Mutational analysis of a minibinder against a bacterial HIT domain-containing protein

The binder covers a surface of a bacterial HIT domain-containing protein that is formed mostly by loops, together with a helix near the N-terminus. Aromatic, aliphatic and proline side chains lie there among charged and polar groups.

Target sequence: MNDCPFCWIAAGHLSAHHVLQDEHTLAFLDIRPATPGHTLVIPRTHARDLWDITQERHGQVAAMVHRVAALLKAALAPEGLNVRHNTGRAAGQDVPHYHVHVVPRRTGDGLRPGWTPPPAPPQELEQVLARITQAR

Starting sequence of the 70-residue minibinder: QPFAGSSAEMFRILKRGYNRAGPLTPGEEAEIVALVRKSPDYEDYSEEDLKEMAKFMWEHVQYERARRQQ

Here is the predicted structure of the unmutated complex.
């Protein structure tokens, strides 16, 4: 057991508003919701981030995300959903326990991104792809 | 014993929130920050980020306190 609030929720030592759960995963409401129904989905076994989680546990979380999305659609009739994970502080990761945000969206909810980046030059894409390919 | 070492000490601090309304005190915040700093999972977190984590943990306890109506 780490000093991790999500491990404590999974173990029942810290309360949460549970949405769904199974043997390997847990889904509960975010107490700082971006929109009503903002749900977090976690593995019960601690993994720091996307680089740390095993492929098997990642797949279990993905399956639970799909179940949560169906339930939120039926219960709240949102117009859309965002599904997001942040790995590392540079990406805005707050709790170092792998978690996926499932955020119901509606027109006018105030969360729209403010900017669409322009296309990159093809040579830039080719150079980046070459670096990625070399790491395989 | 459900917790050991730094987790047990942190839970002792957080338990105060089941019996006390209001924000985490600066002293309690500092205690929690010092405890989470010992974990390698938080190595790259700034002191400001750790303070936000401490407040986050406290908010979970305060939510439970409000739910119990005492």

All structures are computer models, and all effects on binding are predicted from those models rather than measured. Each step mutates the parent sequence, meaning the best binder up to that point, and is compared with it.

Step 1. Tyr45Gln is predicted to disfavor complex formation. In the parent sequence, this loop tyrosine rests against target Arg89 and Pro96, whereas the glutamine cannot be placed reliably. Loss of the ring's packing surface is a plausible cause, and Tyr45 stays.

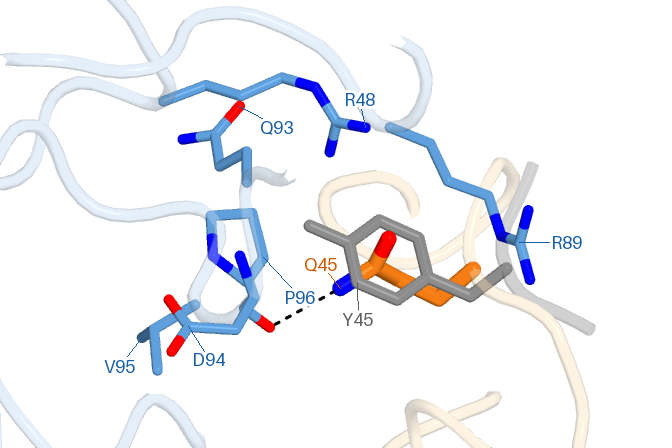
Tyr45Gln near target Arg89, Asp94 and Pro96, with the old side chain in gray, the new one in orange and target residues in blue. Throughout, dashed lines are the polar contacts of just the one model drawn; the description keeps to bonds found in a majority of the models.

Step 2. Phe3Met is expected to make the binder superior to the parent sequence. In the binder's N-terminal loop, methionine meets target Trp8 and His13 as phenylalanine does, and binder Ser7 gains contact with Trp8. A flexible side chain may let this segment settle more closely around the indole. Met3 is carried forward.

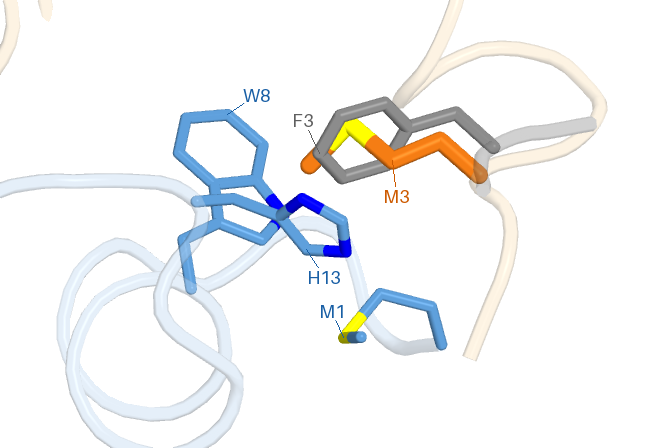
Phe3Met with target Met1, Trp8 and His13.

Step 3. With Leu14Met and Phe56Tyr together, predicted affinity is diminished. Binder position 14, in helix 1, still touches target Trp8. In helix 3, Tyr56 keeps the phenylalanine's contacts with target Pro5, Phe6 and Val95 and adds Ile31. Binder Ser7 loses its packing against Trp8, but this step alone cannot assign the decline to either mutation. The pair is dropped.

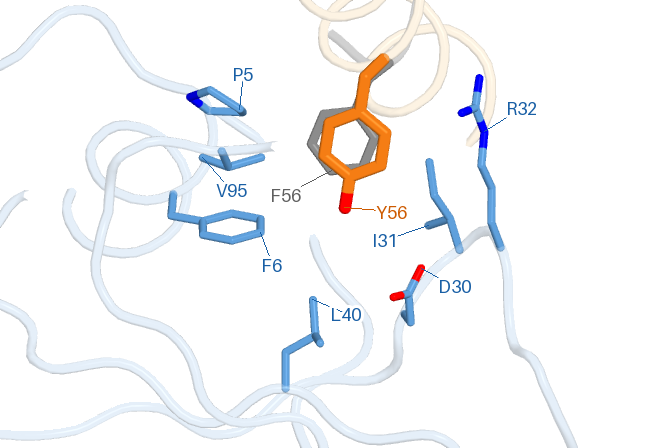
Phe56Tyr with target Pro5, Phe6, Ile31, Arg32 and Val95.

Step 4. If the binder carries Tyr45Trp and Phe56Ile, it is expected to bind less strongly. Trp45 preserves the contacts with target Arg89 and Pro96, while Ile56 gives up Pro5, Phe6 and Val95 for Asp94. Binder Ser7, Met53 and His60 gain contacts, though Ser7 no longer lies against target Trp8. Vacating the nonpolar patch may be costly, but the mutations are not separated, and neither is kept.

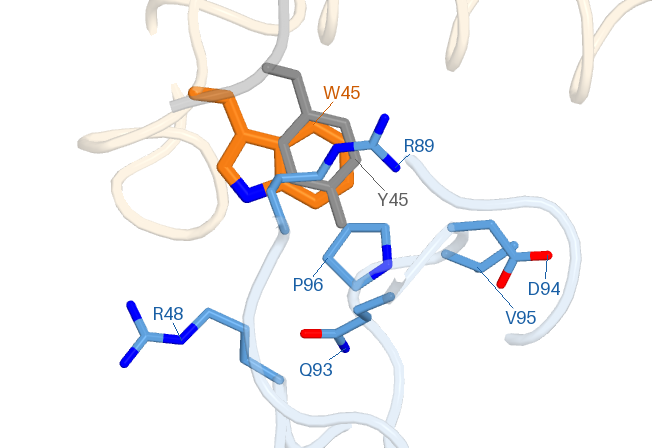
Tyr45Trp with target Arg48, Arg89 and Pro96.

Step 5. Tyr45Phe likely disfavors complex formation, according to the prediction. Phenylalanine lacks only the hydroxyl, remains against target Arg89 and Pro96, and also reaches Asp94. These contacts do not explain the decline. The parent sequence is unchanged.

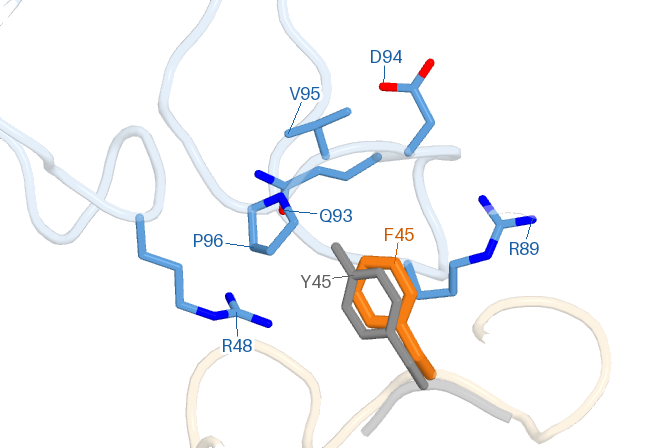
Tyr45Phe with target Arg89, Asp94 and Pro96.

Step 6. In modelled binding, Ala4Ser leaves the binder about on par with the parent sequence. The loop alanine has no persistent target contact. Serine forms a hydrogen bond to target Asp3, while binder Met3 loses contact with target Trp8. Gain and loss may cancel, and Ala4 stays.

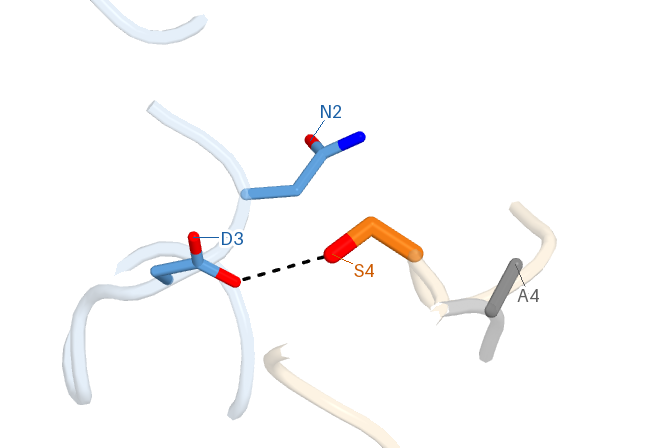
Ala4Ser with target Asn2 and Asp3.

Step 7. With Met10Ile, predicted affinity improves over the parent sequence. Either side chain extends from helix 1 to target Asp3 and Trp8, so the new contacts arise elsewhere. Binder Ser7 hydrogen-bonds to Trp8, and binder Arg67 hydrogen-bonds to target Ser15 and touches His17. The stiffer, branched isoleucine may seat the helix more favorably. Ile10 is adopted.

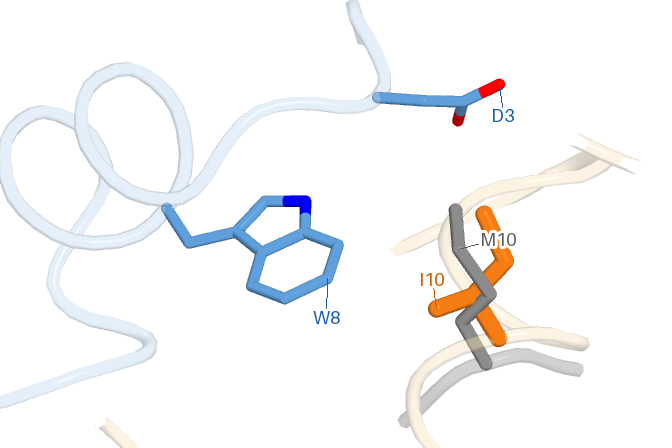
Met10Ile with target Asp3 and Trp8.

Step 8. Given Phe56Tyr alone, the binder is expected to bind more strongly. The ring stays on target Pro5, Phe6 and Val95 and extends to Ile31 and Arg32. Binder Glu52 gains a salt bridge to Arg32, and binder Tyr63 trades contact with target His17 for a hydrogen bond to the Ile31 backbone. Binder Arg67 loses its bond to target Ser15. Tyrosine appears to suit a nonpolar patch with a polar edge, and it is carried forward.

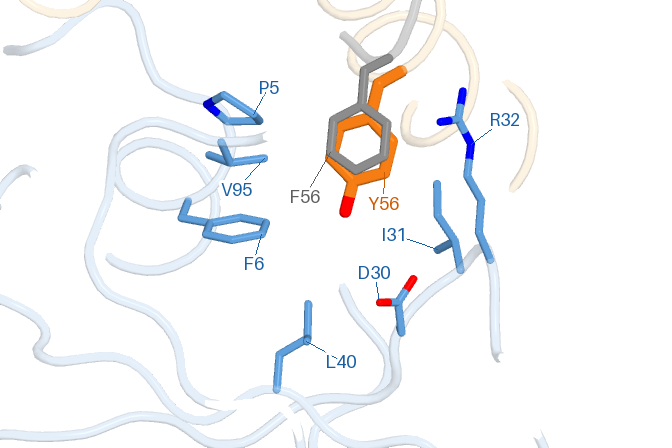
Phe56Tyr among target Pro5, Phe6, Ile31, Arg32 and Val95.

Step 9. Tyr45Phe, applied to the updated parent sequence, is predicted to leave complex formation largely unaffected. Tyr45 now hydrogen-bonds to the backbone of target Asp94 and lies against Arg89, Asp94 and Pro96. Phenylalanine keeps the packing but cannot form the bond. Binder Asp44 gains contact with Arg89, including a hydrogen bond to its backbone, which may compensate. Tyr45 is retained.

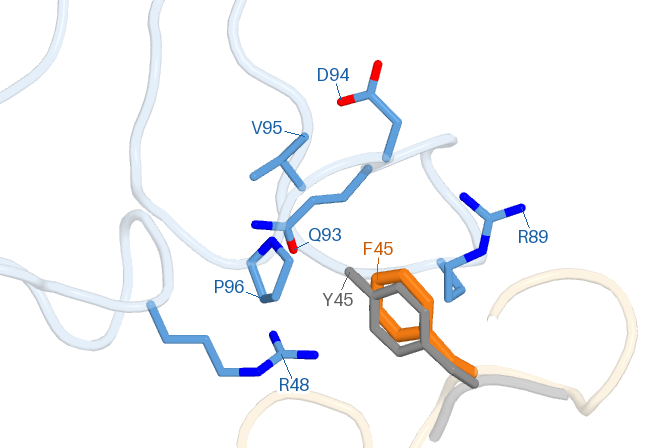
Tyr45Phe beside target Arg89, Asp94 and Pro96.

Step 10. Tyr45Asp makes the binder far inferior to the parent sequence in predicted binding. Aspartate forms a salt bridge with target Arg48 but abandons Arg89, Asp94 and Pro96. Binder Asp41 also disengages from target His46 and Pro96, and binder Ser7 from the backbone of target Asn2, although binder Met53 now reaches Pro96. An ion pair apparently cannot replace a ring that may also position the surrounding loop. The mutation is discarded.

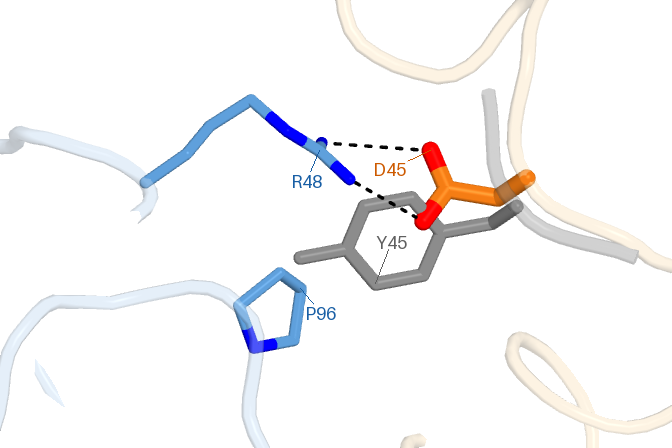
Tyr45Asp with target Arg48 and Pro96, the old binder overlaid on the new pose.

Step 11. With Leu14Met alone, computed affinity is diminished. Leucine touches target Trp8, whereas methionine holds no lasting contact. Methionine also features in the decline at step 3, where it does reach Trp8, so leucine's branched shape may simply fit better here. Leu14 stays.

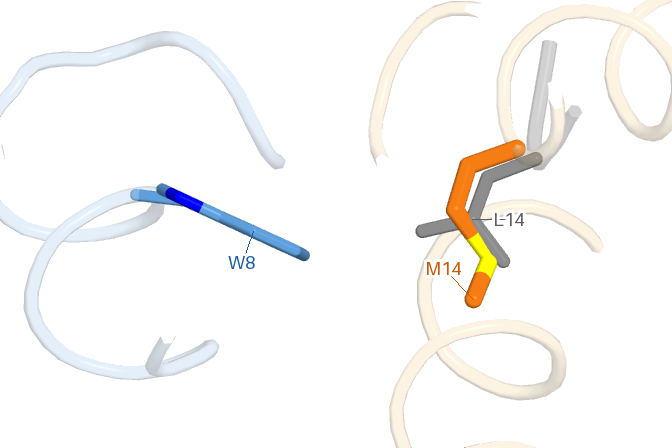
Leu14Met with target Trp8.

Step 12. If Ala4Ser is introduced into the current parent sequence, the binder is expected to bind about as strongly. This time neither residue engages the target consistently, which suggests that the hydrogen bond of step 6 is incidental. Alanine is kept.

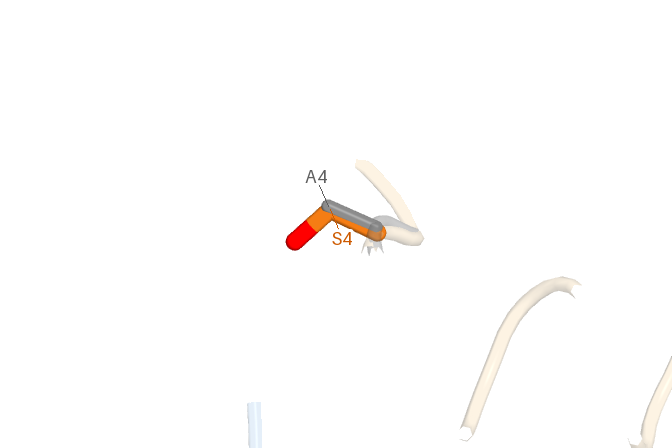
Ala4Ser, with no target residue near enough to be shown.

Step 13. Asp49Thr and Glu59Leu together are predicted to strongly disfavor complex formation. Both remove acids from helix 3. At position 49, a salt bridge and packing with target Arg89 give way to a hydrogen bond. At position 59, a salt bridge with target Arg32 gives way to nonpolar contact with Ile31. Binder Asp41, Tyr45 and Tyr56 also lose contacts, while His60 gains a bond to the backbone of target Ser15. Lost charge pairing probably contributes, though each mutation's share is unknown. Both are rejected.

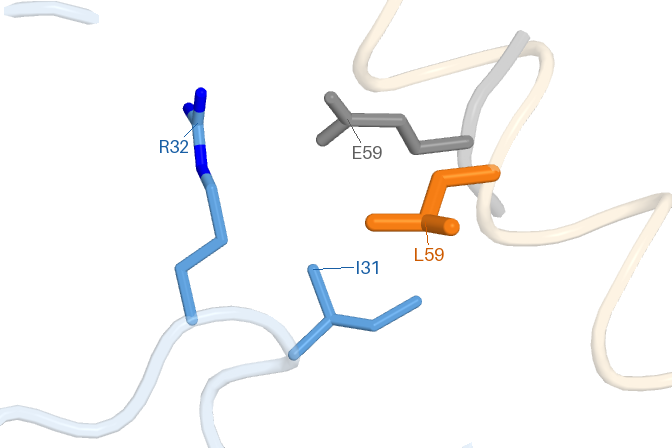
Glu59Leu with target Ile31 and Arg32.

Step 14. Glu52Trp is expected to leave the binder roughly on par with the parent sequence. This helix 3 position exchanges its salt bridge with target Arg32 for packing against Asp94. The new contact may offset the loss, particularly as binder Glu59 still pairs with Arg32. Glu52 remains.

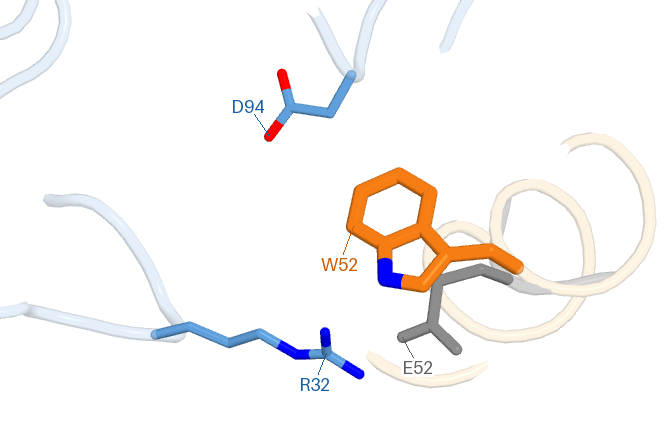
Glu52Trp with target Arg32 and Asp94.

Step 15. With Asp41Gln, predicted affinity is essentially retained. This loop residue keeps its hydrogen bond to target His46, its backbone hydrogen bond to Arg48 and its contact with Pro96. It loses a hydrogen bond to target Asn2 and packing against Arg48. The negative charge thus seems dispensable, but with no gain, Asp41 stays.

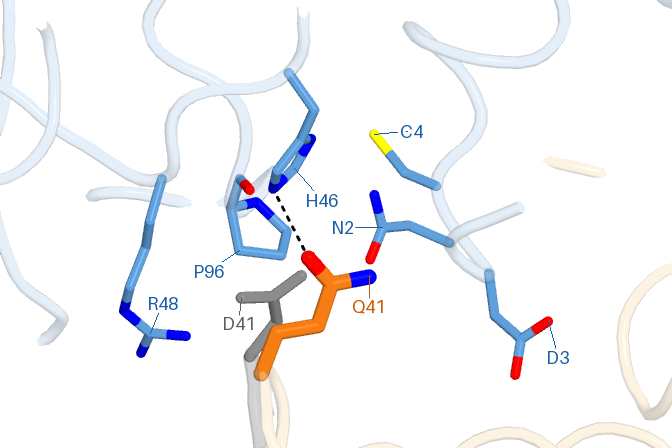
Asp41Gln with target Asn2, His46, Arg48 and Pro96.

Step 16. If the binder receives Phe11Met and Tyr63Leu, it is expected to bind more strongly. In helix 1, Phe11 touches target Trp8, His13 and Leu14, while Met11 touches only Trp8. In helix 3, Leu63 stays against target Ile31 without the tyrosine's hydrogen bond to that residue's backbone. These reduced contacts do not account for the gain, and neither mutation can be credited alone. Both are adopted.

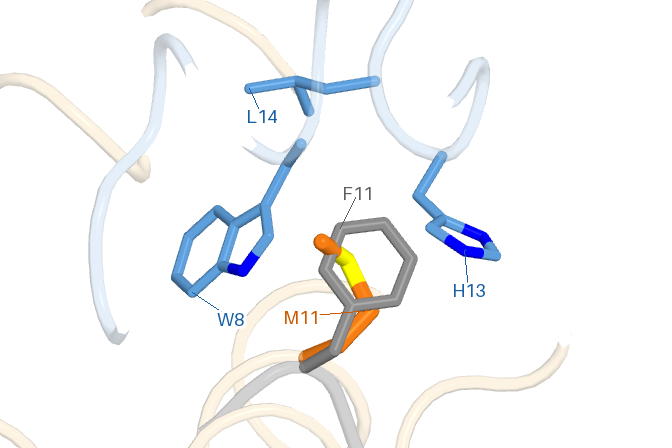
Phe11Met with target Trp8, His13 and Leu14.

The best design is that of step 16, which combines Phe3Met, Met10Ile, Phe11Met, Phe56Tyr and Tyr63Leu. It is predicted to bind far better than the starting design, and its interface is modelled with confidence.

Final sequence: QPMAGSSAEIMRILKRGYNRAGPLTPGEEAEIVALVRKSPDYEDYSEEDLKEMAKYMWEHVQLERARRQQ

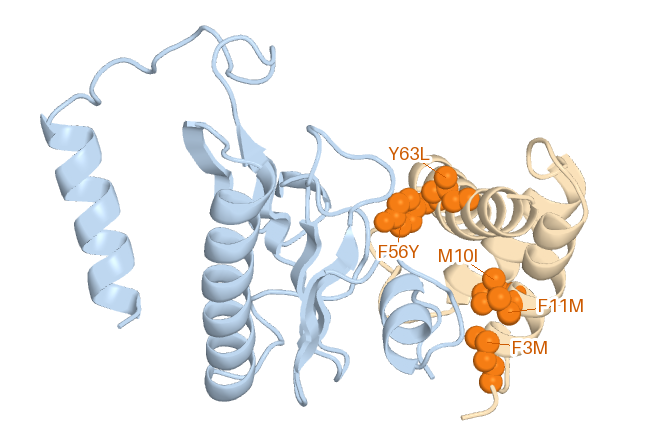
The final complex, with the target in pale blue, the binder in pale orange and side chains that differ from the start as orange spheres.

The predictions favor a binder that surrounds target Trp8 with nonpolar side chains of particular shapes: methionine at position 3, isoleucine at 10 and leucine rather than methionine at 14. Met11 joins this cluster, although it is supported only in combination with Leu63, which sits on target Ile31. Nearby, binder Ser6 and Ser7, neither of them varied, hydrogen-bond to target Asp3.

They also favor aromatic rings at binder positions 45 and 56. Tyr56 spans the patch formed by target Pro5, Phe6 and Val95 and reaches Ile31 and Arg32. Tyr45 covers target Arg89 and Pro96, where phenylalanine at best matches it. Acids at binder positions 49 and 59, facing target Arg89 and Arg32, are favored as a pair, whereas positions 4, 41 and 52 tolerate the substitutions examined. The predictions argue against replacing the ring at 45 with glutamine or especially aspartate, combining Trp45 with Ile56, or removing the acids at 49 and 59 together.